# Reading a minibinder's interface with Pleurotus ribonuclease H

A phenylalanine on a strand of the target, ribonuclease H from Pleurotus, offers its aromatic ring to any approaching protein. Nearby, a helix and its adjoining loops mix nonpolar and charged side chains. A helical minibinder of 64 residues is modelled against this site.

The target sequence: MNGFKRFVHRQEDDCTALFFVDGACLDNGNAERRRAGCGIIWNEGLGFSIALEGTIGGPEQTNNRAELRAIILWIQLRLWEAGGFDRMVVATDSEYVVEGICGRRGWRTSAGTPVAHKDLWEMLLVELDKAERAEIQILFWRIPRELNSRADALAKAGAEVSRDP

The starting binder: MTLKEVYQKFFDRLVEYAKNGKSEGFLESRKGAKRRAKVLIENARYFTEEQRKRIKEIYEELKQ

Backbone model:
Amino acid sequence: MNGFKRFVHRQEDDCTALFFVDGACLDNGNAERRRAGCGIIWNEGLGFSIALEGTIGGPEQTNNRAELRAIILWIQLRLWEAGGFDRMVVATDSEYVVEGICGRRGWRTSAGTPVAHKDLWEMLLVELDKAERAEIQILFWRIPRELNSRADALAKAGAEVSRDP
Amino acid sequence: MTLKEVYQKFFDRLVEYAKNGKSEGFLESRKGAKRRAKVLIENARYFTEEQRKRIKEIYEELKQ
């Protein structure tokens, strides 16, 4: 994996693992052809390309839902905990996800109504709460899209498997 | 990969760990292997009865 490096948030802490995660929806503008996938990369290019069809979040496939579903799935798989780490940084190019986690209380619009995809946001909160209770720390790092290109490619490959076009 | 295929790969790597004391790049510590085994127990629907039995055997060995 020459082009991929293990990233440790702040590099001064060998107890922190870095993961790159992306969700992608192919044919996002076509409700009948939309397909979603999850890409996960860690430690020197180890990665998964996963079809999101039939997983969490139901059959609807949109770009924002795919981004949320990928993060939720990443937490549920707990693959990174298997390396013995208790602190993780997840790098994502999704402004939607990072702003929703860092800036939102209750996930409501300015008019006080629930934001889109409340079902997935509630699932994410459950997973984050479980991690906190288990003393697992998950930190989110918004990165430029060009730095997440390999995770994006894996997500798109996973989407190709989600259902027949 | 489908999610079932991901869990099958997790199973294969756990068995590899049990045989060799590691599964390079996936399971490189006893603590990590024990955590992985517990996750597989919690996701039993992806496994055959024989696989579930093996996962539990490995988990119990790792608890010692």
């Amino acid at each position: 994996m020459n082009g991929f490096k293990r990233f440790v948030h702040r590099q001064e802490d060998d107890c922190t693992a870095l993961f790159f995660v992306d969700g992608a929806c192919l044919d996002n503008g076509n409700a009948e052809r939309r397909r979603a996938g999850c890409g996960i990369i860690w430690n020197e290019g180890l990665g998964f390309s996963i079809a999101l069809e039939g997983t969490i979040g139901g059959p609807e496939q949109t770009n924002n839902r795919a981004e949320l579903r990928a993060i939720i799935l990443w937490i549920q798989l707990r693959l990174w905990e298997a390396g013995g780490f208790d602190r993780m940084v997840v790098a994502t190019d999704s402004e939607y996800v990072v702003e929703g986690i860092c800036g939102r209380r209750g996930w409501r619009t300015s008019a006080g109504t629930p934001v889109a995809h409340k079902d997935l946001w509630e699932m994410l909160l459950v997973e984050l709460d479980k991690a906190e209770r288990a003393e697992i720390q998950i930190l989110f790092w918004r990165i430029p899209r060009e730095l997440n290109s390999r995770a994006d490619a894996l997500a798109k490959a996973g989407a190709e498997v989600s259902r027949d076009p | 990969m489908t999610l079932k295929e991901v869990y099958q790969k997790f199973f294969d790597r756990l068995v590899e760990y049990a045989k060799n004391g590691k599964s390079e790049g996936f399971l490189e510590s006893r603590k990590g292997a024990k955590r992985r085994a517990k996750v597989l127990i919690e996701n039993a629907r992806y496994f055959t009865e024989e696989q579930r039995k093996r996962i539990k055997e490995i988990y119990e060995e790792l608890k010692q």

That phenylalanine is the target's F48, and at the start the binder's M1, V6, K9, F10 and F26 gather around it. The binder's second helix brings K31, R35 and R36 to the target stretch from L77 to D86. All structures and binding effects here come from computation rather than measurement, so they may be mistaken. Each step is made on the running best and compared with it.

## 1. L27H

What happens when histidine replaces a leucine in the loop between the binder's first two helices? The modelled interface deteriorates. L27 rests against the target's A82, whereas the H27 variant cannot be placed reliably. A polar ring may suit that small nonpolar spot poorly, though there is no dependable structure to confirm it. The starting design remains the running best.

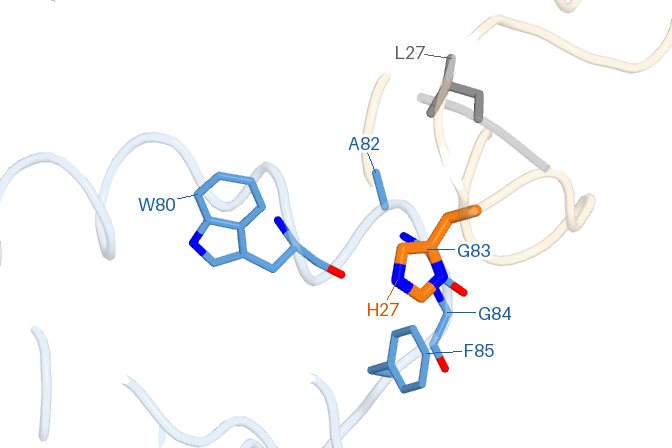
L27H, overlaid on the earlier design's pose, with the old side chain in gray, the new one in orange and target residues, including W80, A82 and F85, in blue. Only one of the repeated predictions is pictured each time, with dashes for its possible hydrogen bonds; the text counts only contacts that most of the models share.

## 2. R35K

Can lysine stand in for arginine at position 35 of the binder's second helix? The substitution is predicted to be tolerated, with no clear change, and is not kept. R35 lies against the target's E81, hydrogen bonds to the backbone of F85 and forms a salt bridge with D86. K35 retains only the packing against E81. Perhaps a long, positive side chain near these acidic residues matters more than the exact bonds it makes.

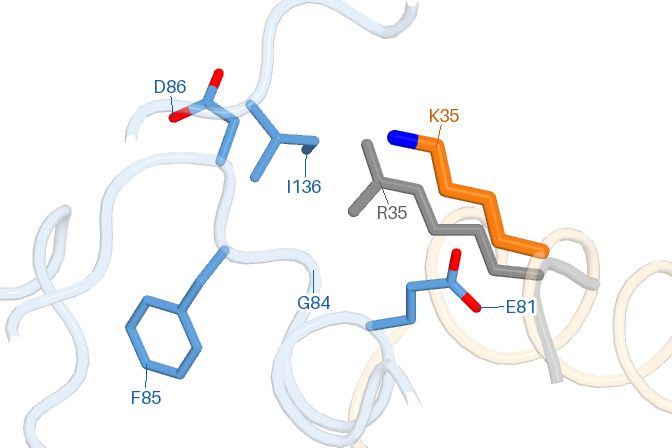
R35K beside the target's E81, G84, F85 and D86.

## 3. R36K

How does the same exchange fare one residue along? The predicted effect is negative, so R36 stays. The arginine donates hydrogen bonds to the target's backbone at L77 and R78 and leans on A82, but with lysine the binder's placement becomes uncertain. A plausible reading is that arginine's broad, flat tip combines bonding and packing in a way that a compact amine cannot.

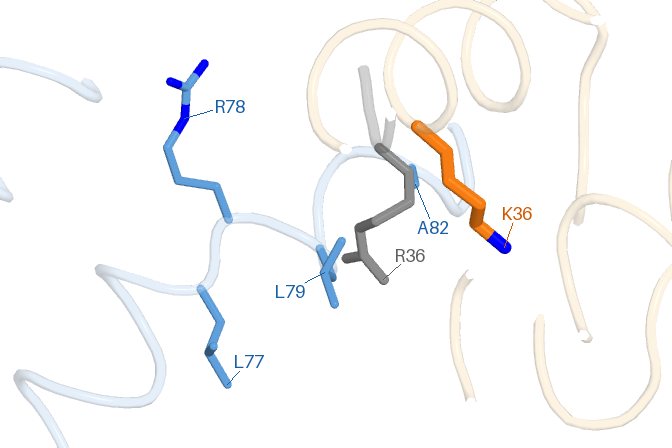
R36K beside the target's L77, R78, L79 and A82.

## 4. L27A/R36Y

What if the binder's loop leucine shrinks to alanine while position 36 becomes tyrosine? The modelled interface improves greatly, and this pair enters the running best. A27 only grazes the target's A82. Y36 keeps a hydrogen bond to the backbone of the target's L77 and lies against E81 and A82, as suits a flat ring tipped with a hydroxyl.

The surroundings adjust too. The binder's F26 reaches the target's A82, and its R35 adds a salt bridge to E81 and a hydrogen bond to the backbone of G84. Meanwhile the binder's V6 and F10 lose touch with the target's L77, and F26 leaves F48. Because the substitutions arrive together, neither can claim the gain alone.

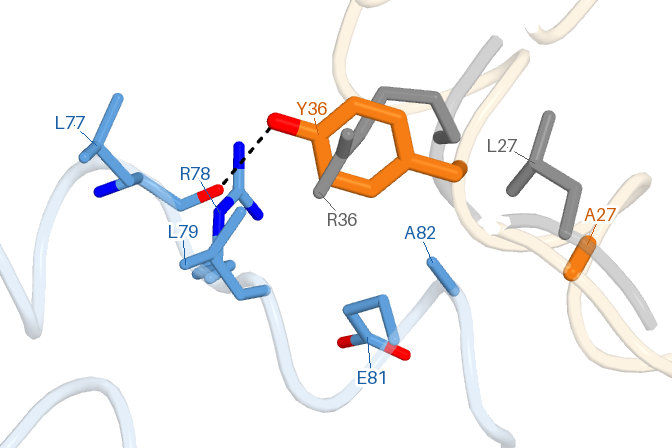
L27A/R36Y with the target's L77, R78, L79, E81 and A82.

## 5. V39A

What comes of trimming a valine in the binder's second helix to alanine? By the model, the variant is much less likely to bind, and it is set aside. V39 nestles against the target's R78 and E81, while A39 scarcely reaches R78. Charged residues have nonpolar stems, and valine's branches probably cover these in a way a lone methyl group cannot.

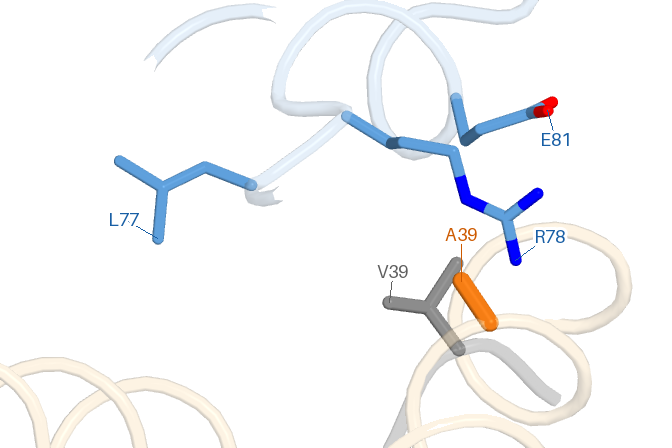
V39A near the target's L77, R78 and E81.

## 6. R35V

How does the binder respond to valine at position 35? The substitution is predicted to be severely damaging, and arginine is retained. In the running best, R35 packs against the target's E81 and G84, pairs its charge with E81 and D86, and hydrogen bonds to the backbone of G84 and F85. The valine variant has no trustworthy docked arrangement. Short and uncharged, valine has no means of replacing those polar interactions.

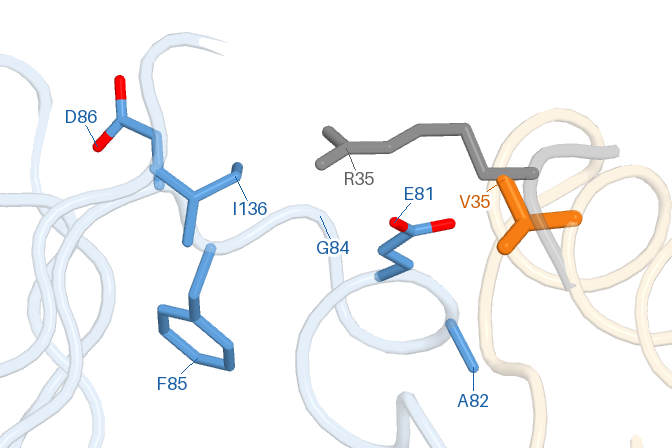
R35V among the target's E81, A82, G84, F85 and D86.

## 7. R13L

What follows when leucine replaces an arginine in the binder's first helix? The modelled interaction gets stronger, and L13 is carried forward. The contacts do not explain why: R13 merely brushes the target's W42, L13 has no lasting contact with the target, and the binder's M1 stops packing against the target's F48. Leucine might help the binder's own helices settle, but that is conjecture.

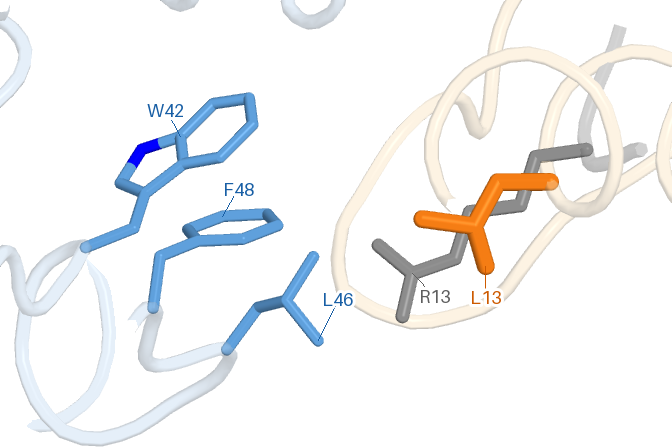
R13L with the target's W42, L46 and F48.

## 8. R35D

What does reversing the charge at binder position 35 do? The modelled interaction gets weaker, so the running best stands. Arginine's salt bridges and hydrogen bonds to the backbone disappear, and D35 puts a negative charge close to the target's E81. The binder's Y36 also loses its packing against E81. Repulsion probably contributes, although the contacts leave unexplained why aspartate costs less than valine does in step 6.

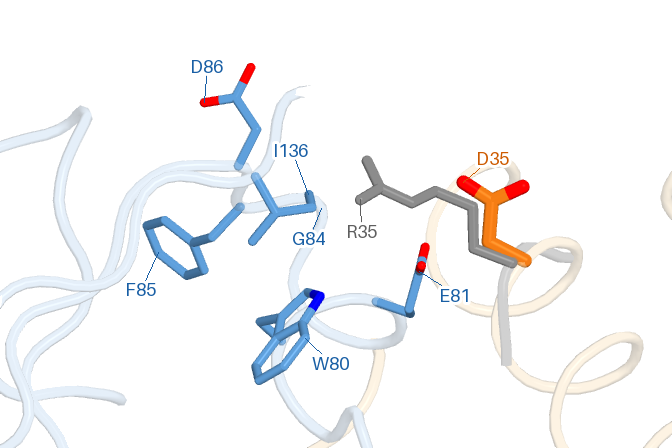
R35D near the target's E81, G84, F85 and D86.

## 9. L13T

How does threonine do at binder position 13? The predicted effect is strongly negative, and leucine stays. Although L13 has no consistent hold on the target, the T13 variant cannot be positioned with confidence. Threonine branches close to the backbone and favors helices less than either leucine or arginine, so the cause may lie in the binder's own fold.

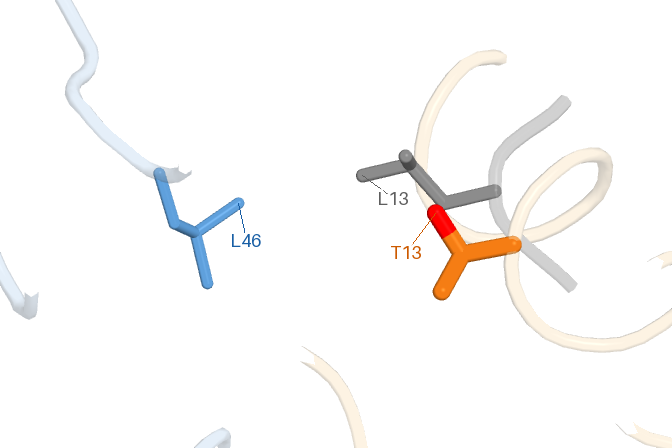
L13T with the target's L46.

## 10. F10L

What is the effect of exchanging a phenylalanine in the binder's first helix for leucine? The substitution is predicted to be advantageous and joins the running best. Just before the change, F10 touches the target's F48, L79 and, once again, L77. L10 keeps F48 and L79, and the binder's V6 now settles against F48 too. A smaller side chain that is still nonpolar may let the helix fit more comfortably around the target's ring.

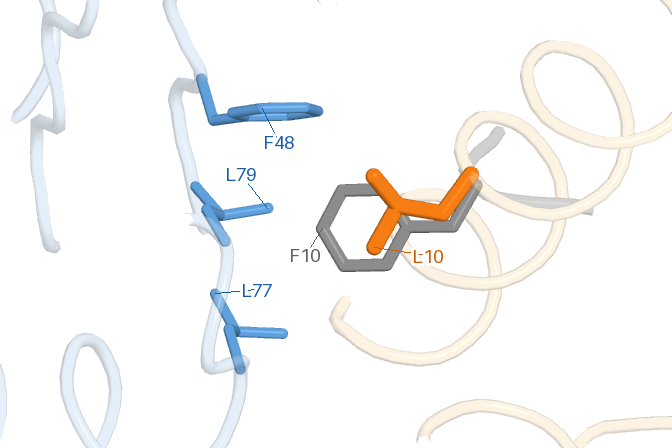
F10L against the target's F48, L77 and L79.

## 11. M1F

What if the binder begins with phenylalanine instead of methionine? The modelled interface deteriorates sharply, and M1 is kept. Either residue makes backbone hydrogen bonds with the backbone of the target's S49 and A51. The variant even adds a hydrogen bond from the binder's G25 backbone to the target's W42, and packing between the binder's A27 and the target's A82. These contacts do not account for the decline, a reminder that added contacts need not mean a better prediction.

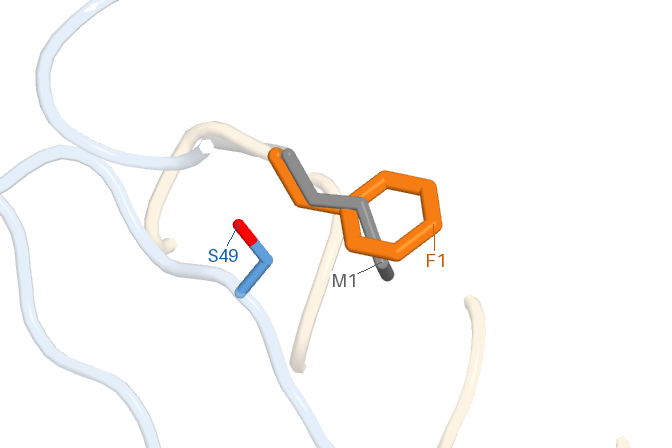
M1F beside the target's S49.

## 12. Y7V

Can valine take the place of tyrosine at position 7 in the binder's first helix? The model makes this variant far less likely to bind, so it is dropped. Y7 rests on the target's L77, whereas V7 finds no stable partner. The binder also shifts on the target, and its F26 comes away from the target's L46. Tyrosine's reach seems to help set the angle at which the binder sits.

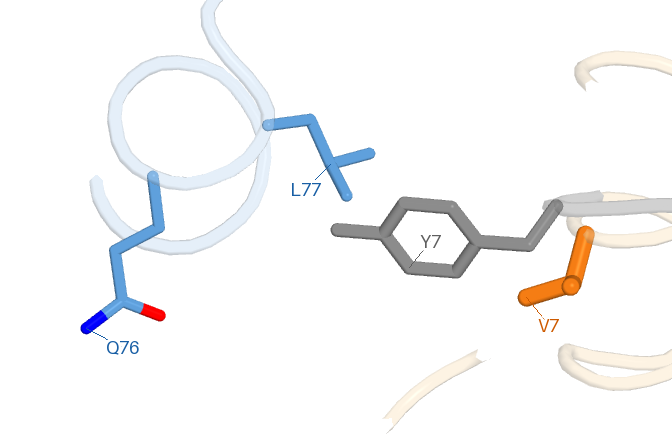
Y7V near the target's Q76 and L77.

## 13. R54K

What happens when lysine replaces an arginine in the binder's third helix? The predicted effect is essentially neutral, and the running best keeps R54. Neither side chain engages the target in a sustained way. Little change is what one would expect from a swap that preserves charge away from the interface.

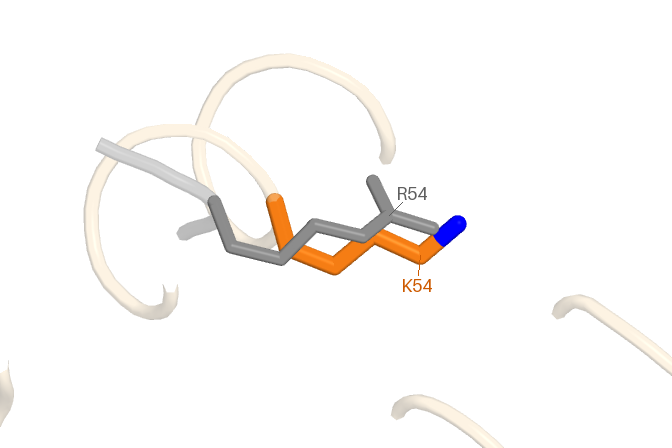
R54K, with no target residue near enough to be drawn.

## 14. V39T/E42D

How does the binder's second helix fare with threonine at position 39 and aspartate at 42? The modelled interaction gets much weaker, and neither substitution is adopted. V39 contacts the target's R78 and E81, but T39 holds only R78. The binder's E42 forms a salt bridge with R78, which the shorter D42 does not maintain. Added polarity at one position, lost reach at the other, or the combination could be responsible.

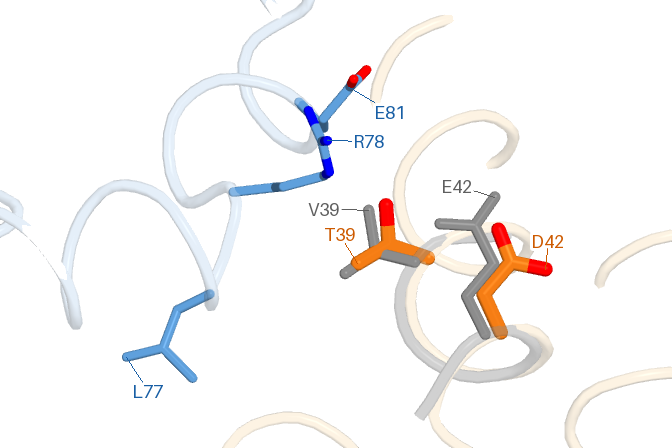
V39T/E42D with the target's L77, R78 and E81.

## 15. R35L

What does leucine bring to binder position 35? It is predicted to be highly damaging, and R35 remains. Arginine's network with the target's E81, G84, F85 and D86 gives way to a complex with no reliable placement. Of the replacements tried here, only lysine is tolerated, which suggests that this acidic patch calls for positive charge on a long side chain.

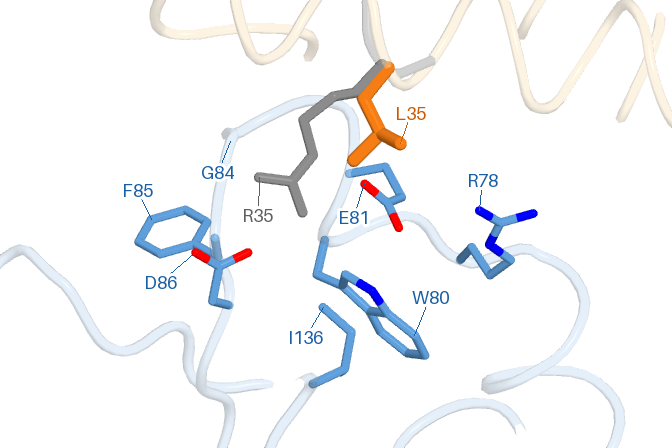
R35L, overlaid on the earlier design's pose, near the target's E81, G84, F85 and D86.

## 16. T2K

What changes if lysine replaces the threonine just before the binder's first helix? The modelled interface is about as good as before, and the substitution is not carried forward. T2 skims the target's I50 and A51, while K2 comes lightly against A51, E53, V161 and R163. Such glancing contacts apparently count for little, and no salt bridge appears with E53.

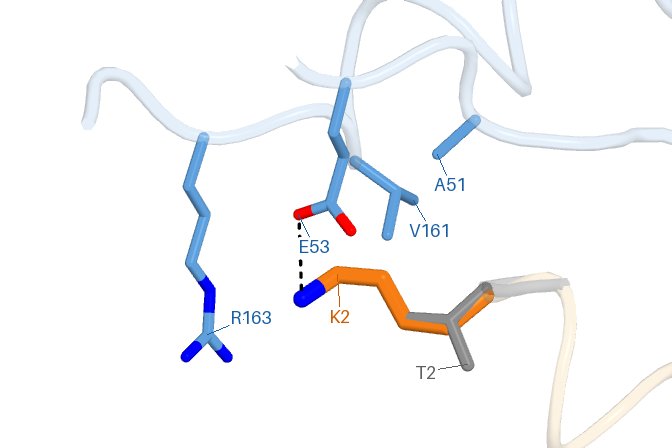
T2K with the target's A51, E53, V161 and R163.

## 17. L10E

How does glutamate fare at binder position 10? The predicted effect is heavily negative, so leucine is retained. L10 lies against the target's F48 and L79, whereas the E10 variant finds no convincing position. Phenylalanine and leucine can each cover this nonpolar patch, but glutamate would probably have to shed water there without a compensating partner for its charge.

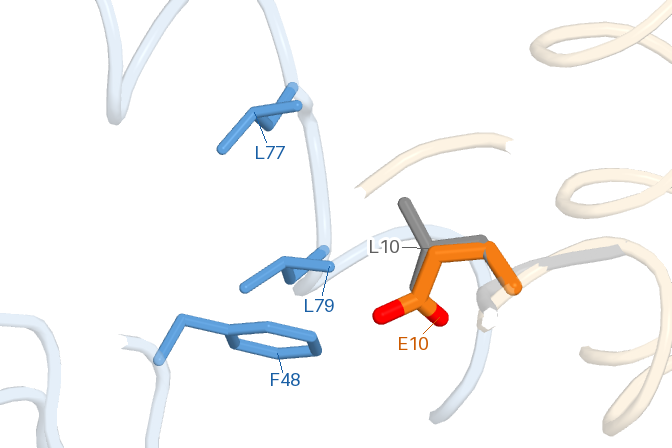
L10E, overlaid on the earlier design's pose, beside the target's F48, L77 and L79.

## The resulting design and what the target asks for

The best design overall carries F10L/R13L/L27A/R36Y. By the model it is far more likely to bind than the starting design, and its interface is predicted with confidence.

Its sequence: MTLKEVYQKLFDLLVEYAKNGKSEGFAESRKGAKRYAKVLIENARYFTEEQRKRIKEIYEELKQ

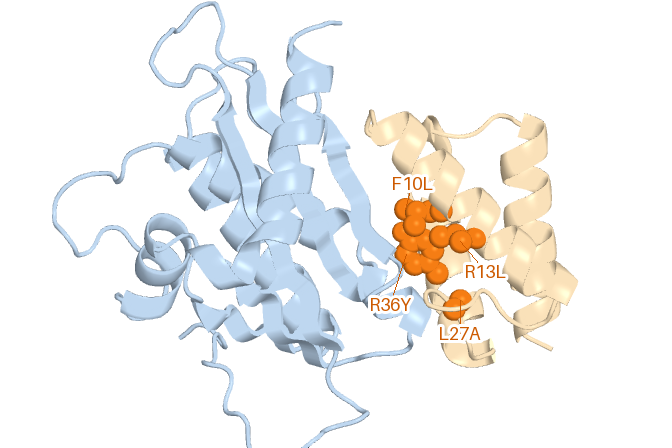
The whole final complex, with the target in pale blue, the binder in pale orange and the side chains that differ from the start as orange spheres.

The predictions favor nonpolar cover for the target's F48, L77 and L79. At binder position 10, leucine does better than phenylalanine, with V6 and K9 joining it around F48. Position 7 appears to need the reach of a side chain like tyrosine to meet L77.

Along the binder's second helix, they favor a long, positive side chain at 35, facing the target's E81 and D86. Tyrosine at 36 supplies packing and a hydrogen bond to the target's backbone, though its benefit is seen only together with alanine at 27. Valine at 39 covers the target's R78 and E81, and glutamate at 42 pairs with R78, a contribution never tested alone.

The predictions argue against histidine at binder position 27, lysine at 36, nonpolar or acidic residues at 35, negative charge at 10, and smaller side chains at 7 or 39. They also favor methionine over phenylalanine at position 1, and leucine over arginine or threonine at 13, for reasons that contacts with the target do not reveal.